Fitting a helical minibinder to PET54

This site on Protein PET54, from Saccharomyces cerevisiae, poses a mixed chemical problem. Its strands expose aromatic and aliphatic side chains among charges of both signs, so a binder must cover nonpolar surface while finding partners for the polar groups it shields from water. All structures and binding changes here are computed, not measured.

Target sequence: MKASSKAIKLVLDHLKSTGRVLGSVESGNSATISEKTASVNKQQQLQEKKPSVLQYRSYNPYLVKEDFLSILPENLYKKRGQFTNELDFQLMKVRDPKYFQFKDQYYLFFNDYNSLTEYIKLTKHSRINKIRVKMTPLAQPLPTLLTKLQRYSKNLYNAFRSSEQYFEGLNEKVDVSGEFTTNQLRSILDSVEEIENKSVLVWNIPTKLRSHDILNYFWFYNIRSSFKIYWDDEMKRNLRFISFENSHDAYRFKRNYHGLLAKELLTLSEKGDAADYSLEMDDSKILIEHLSE

Starting binder, 102 residues in three helices: SDEVRYLLERARFLLMYAQWLIRFAEYLADQGDYEDAIELFNEALEILEKALDLLDQARKKAEELGDPSLAEKIRDLMKEAREKLEEAEELIQRAEQMLKEK

Each candidate is made from the incumbent, the best design so far, and compared with it. Residues belong to the binder unless marked as the target's.

1. Y27E replaces a first-helix tyrosine that rests against target Y62. The swap is predicted to boost binding and is kept. Glutamate stays against target Y62 and hydrogen-bonds to it and to target H258, suggesting that this spot suits a hydrogen-bond acceptor.

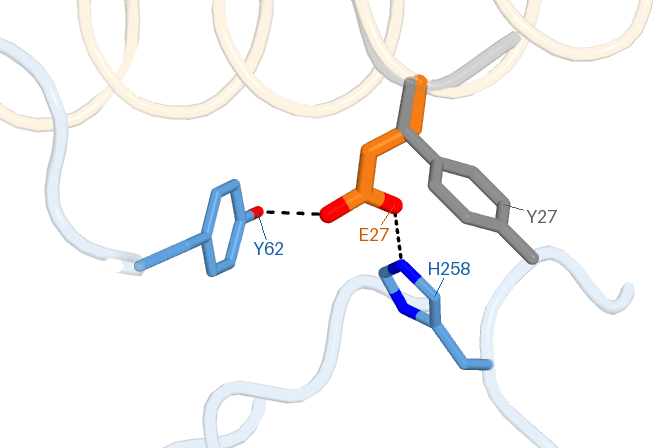
Y27E beside target Y62 and H258, with the old side chain gray, the new one orange and target residues blue. Each close-up shows one of several predicted models, with close polar atoms joined by dashes; some don't hold up in repeat predictions, and the text doesn't count them.

2. In R5H+R12H+E83W, only R12 has steady partners beforehand, pairing with target D96 and touching target Y99. Predicted binding hardly moves, and the incumbent stays. The new residues all meet the target's N-terminal segment, perhaps only offsetting what is lost.

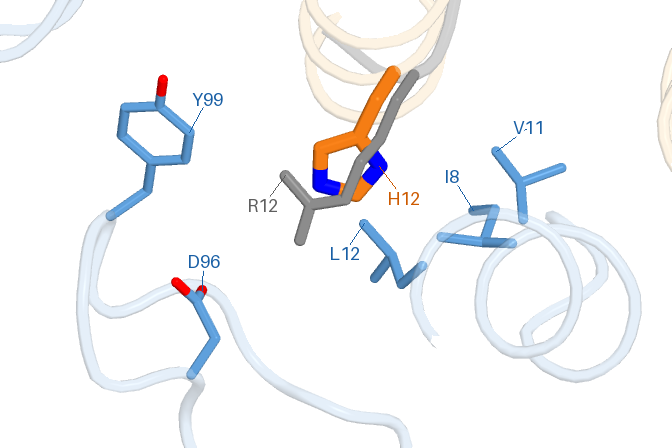
R12H with target L12, D96 and Y99.

3. M16Y+Q19M+E87L+L91R alters M16, which lies against target Y99 and Q101, Q19, which hydrogen-bonds to target D104, and two third-helix residues without steady partners. The modelled interface improves, and all four swaps carry forward. Y16 hydrogen-bonds to target E289 and the backbone of target F102, while M19 merely grazes target L12. The tyrosine is the likeliest contributor, though this candidate does not isolate it.

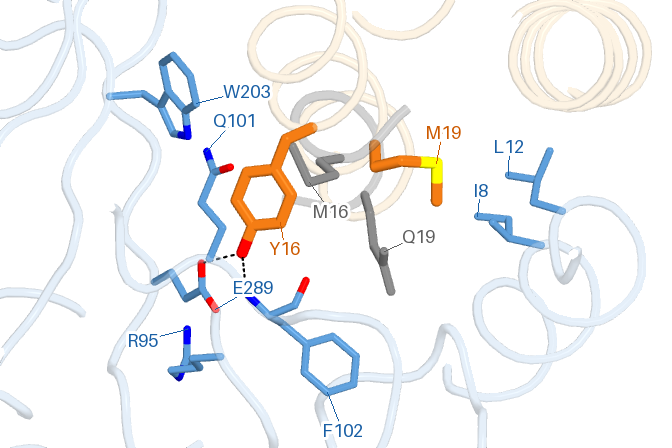
M16Y+Q19M with target L12, Q101, F102 and E289.

4. R12Q+M19Q changes an arginine now lacking steady contact and the methionine that grazes target L12. The modelled interface holds level, so neither swap is kept. Q12 brushes target V21 and L22, and Q19 hydrogen-bonds to target K16, apparently for little net gain.

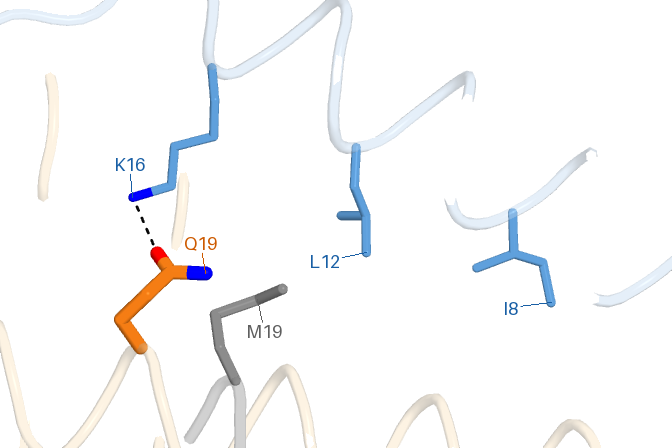
M19Q with target I8, L12 and K16.

5. Y16H puts a smaller ring where tyrosine touches target Q101 and bonds to target F102 and E289. The modelled interface deteriorates sharply, and Y16 remains. Histidine retains only the contact with target Q101, probably because it is too short to reproduce the hydrogen bonds.

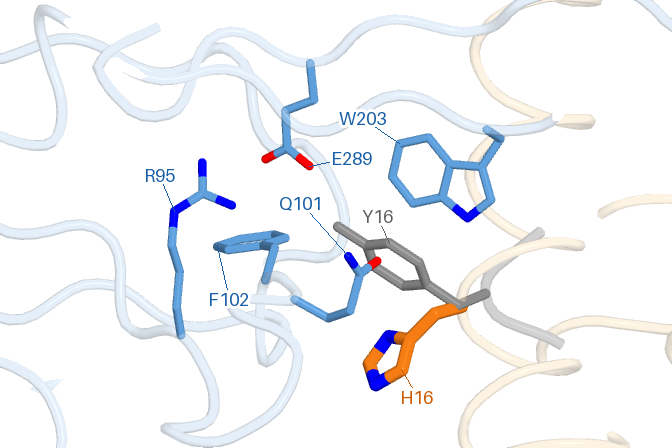
Y16H with target Q101, F102 and E289.

6. Y16L exchanges the same hydrogen-bonded tyrosine for an aliphatic side chain. This is predicted to diminish binding greatly and is dropped. Leucine also touches target Q101, but its side chain cannot hydrogen-bond, so nonpolar bulk alone seems insufficient.

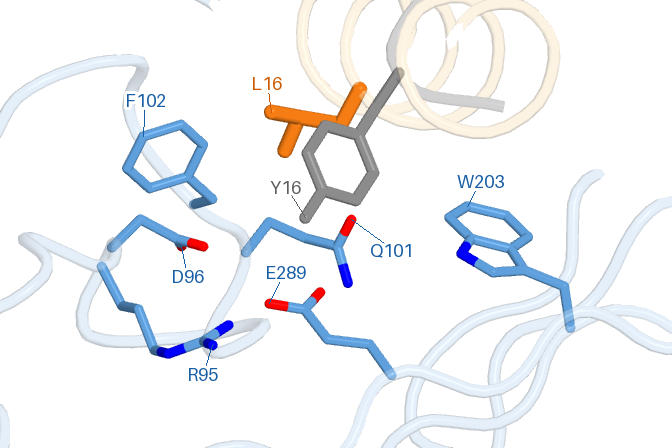
Y16L with target Q101, F102, W203 and E289.

7. Y16M+M19Q+R23K changes that tyrosine, the lightly engaged M19, and R23, which touches target P61 and bonds to the backbone of target Y59. Predicted binding diminishes steeply, leaving the incumbent in place. M16 lies against target Y99, Q101 and W203, Q19 bonds to target D104, and K23 pairs with target E289 but approaches the like charge of target K93. Losing the tyrosine's hydrogen bonds plausibly dominates, given the single swaps there.

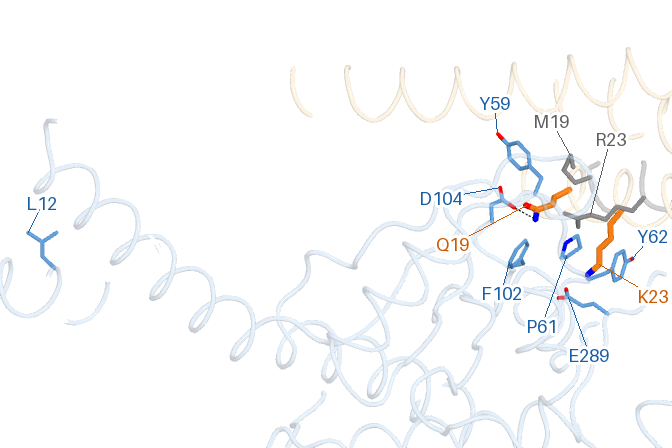
R23K+M19Q with target Y59, P61, D104 and E289.

8. Y6R+R12H+E39R replaces two residues without steady partners and a second-helix glutamate near the negative target D283. The set is predicted to boost binding and becomes the incumbent. R6 remains unengaged, H12 skims target Q101, and R39 sits near another like charge, target K285. These contacts do not explain the gain.

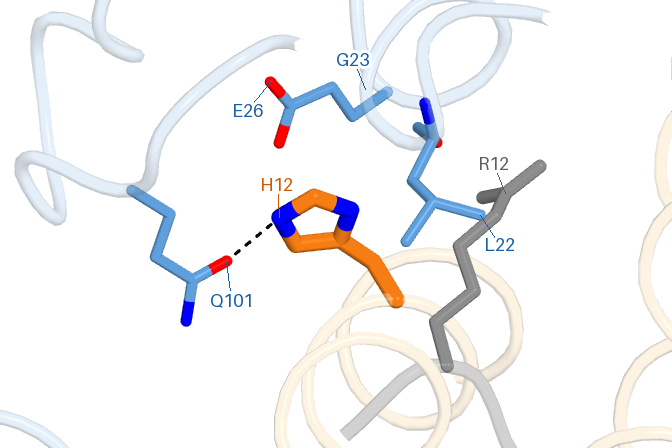
R12H with target L22, E26 and Q101.

9. Y17L+W20H+K73V+L77F spans the first and third helices. Y17 lies on target W203 and L287 and hydrogen-bonds to target N204 and R237, while W20 touches target P61, Y62 and E289. K73 grazes target V25, and L77 is unengaged. The modelled interface deteriorates, and the set is discarded. L17 still touches target W203 and R237, H20 bonds to target Q101, and V73 and F77 meet the target's N-terminal segment. The missing Y17 hydrogen bonds may contribute, though no swap is isolated.

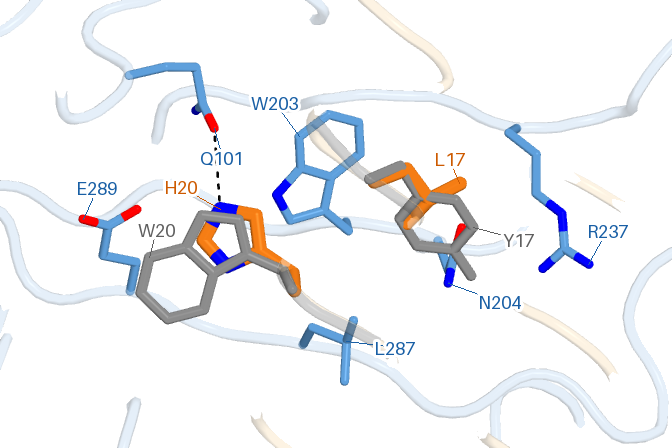
Y17L+W20H with target Q101, W203, N204 and R237.

10. F13D+R39W+L77F+R91Y alters F13, which nestles among target Q101, W203, Y230 and L239. R39 lies near target K285, L77 is unengaged, and R91 brushes target V11. The modelled interface deteriorates severely, and the incumbent stands. The binder docks differently, with D13 pairing with target R252 and R255, and W39 and F77 finding other nonpolar surfaces. A carboxylate probably suits the original hydrophobic patch poorly, though the other swaps may share responsibility.

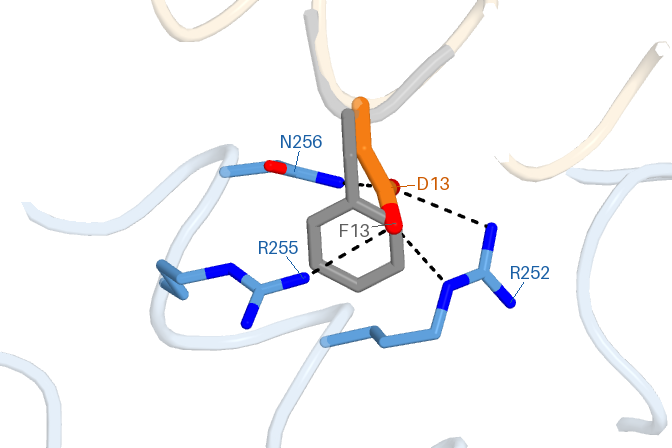
F13D with target R252, R255 and N256.

11. In M19Q+D36E+L77E+K84R+M98K, M19 starts against target Y59, D36 just reaches target K285, and the rest lack steady partners. The modelled interface improves slightly, and all five swaps are retained. Q19 hydrogen-bonds to target D104, which R84 also brushes, and the longer E36 forms a salt bridge with target K285. Either polar pairing could underlie the small gain.

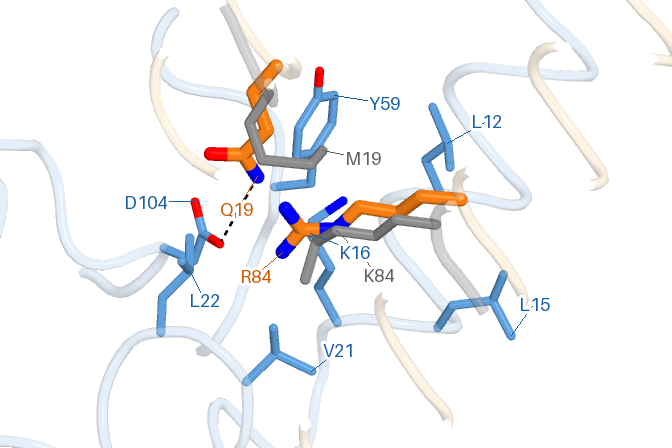
M19Q+K84R with target Y59 and D104.

12. R5S+W20V+K50V shortens the unengaged R5, the W20 that now bonds to target E289, and K50, which pairs with target E234 and touches target M235. Predicted binding is essentially unchanged, and the incumbent continues. V20 meets target L287, and V50 skims target M235. Contacts gained elsewhere, including I47 against target M235, may compensate for the losses.

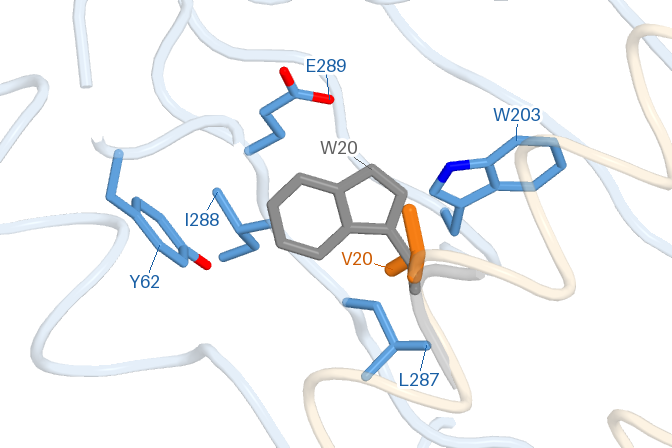
W20V with target W203, L287 and E289.

13. H12R+Q19M replaces the histidine skimming target Q101 and the glutamine bonded to target D104. The pair is predicted to diminish binding slightly and is not kept. R12 makes the same glancing contact, while M19 has no steady partner, so the lost hydrogen bond is a plausible cause.

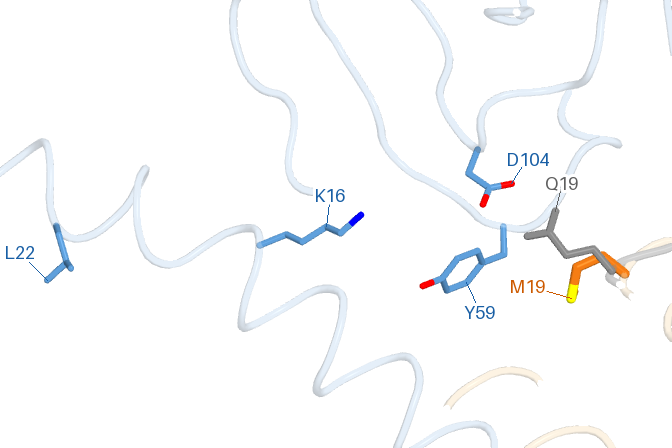
Q19M with target Y59 and D104.

14. Y16Q+E77H changes the unengaged E77 and the tyrosine that now lies against target Q101, F102 and W203 with its hydrogen bonds intact. The modelled interface deteriorates, and the incumbent holds. Q16 touches target L12 and Q101, H77 bonds to the backbone of target H14 and L15, and E9 loses its links to target K98 and Y99. Polarity without tyrosine's ring and reach appears inadequate, although E77H may also matter.

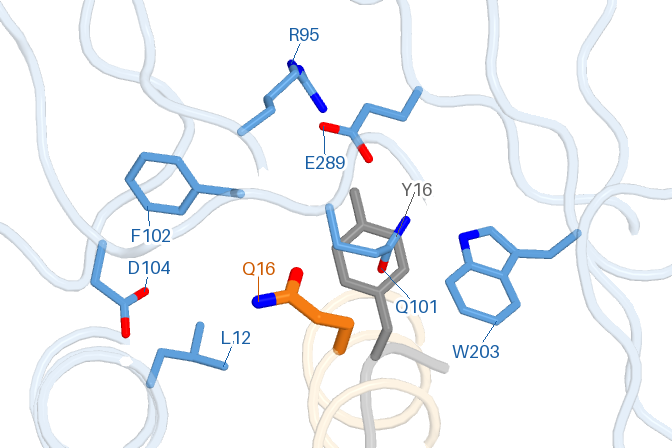
Y16Q with target Q101, F102, W203 and E289.

The best design is candidate 11, predicted to bind far better than the start. It carries Y6R+R12H+M16Y+Y27E+D36E+E39R+L77E+K84R+E87L+L91R+M98K, with position 19 back at glutamine.

Final sequence: SDEVRRLLERAHFLLYYAQWLIRFAEELADQGDYEEAIRLFNEALEILEKALDLLDQARKKAEELGDPSLAEKIRDEMKEARERLELAEERIQRAEQKLKEK

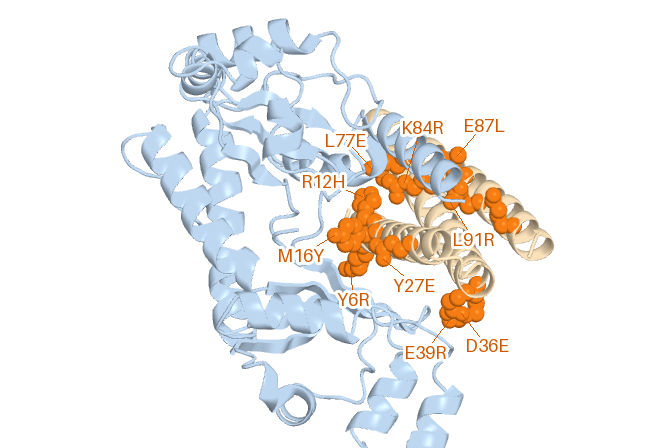
The final complex, with the target pale blue, the binder pale orange and side chains that differ from the start as orange spheres.

The predictions favor a first helix that combines aromatic packing with hydrogen bonding. The clearest preference is for tyrosine at position 16, reaching target E289 and the backbone of target F102. They also favor F13 on the hydrophobic patch of target W203, Y230 and L239, and Y17 bonded to target N204 and R237, though that evidence comes from combined swaps. L14, L21 and F24 extend the nonpolar face.

Around this core, the favored design pairs E9 with target K98, R10 with target D232 and E234, Q19 with target D104, E36 with target K285, and E43 with target R237. Glutamate is preferred to tyrosine at 27, although its early contacts do not persist, and positions 12, 20 and 50 appear more tolerant. The predictions argue against smaller side chains at 16 and, less firmly, against a charge at 13 or trading core contacts for the target's N-terminal segment.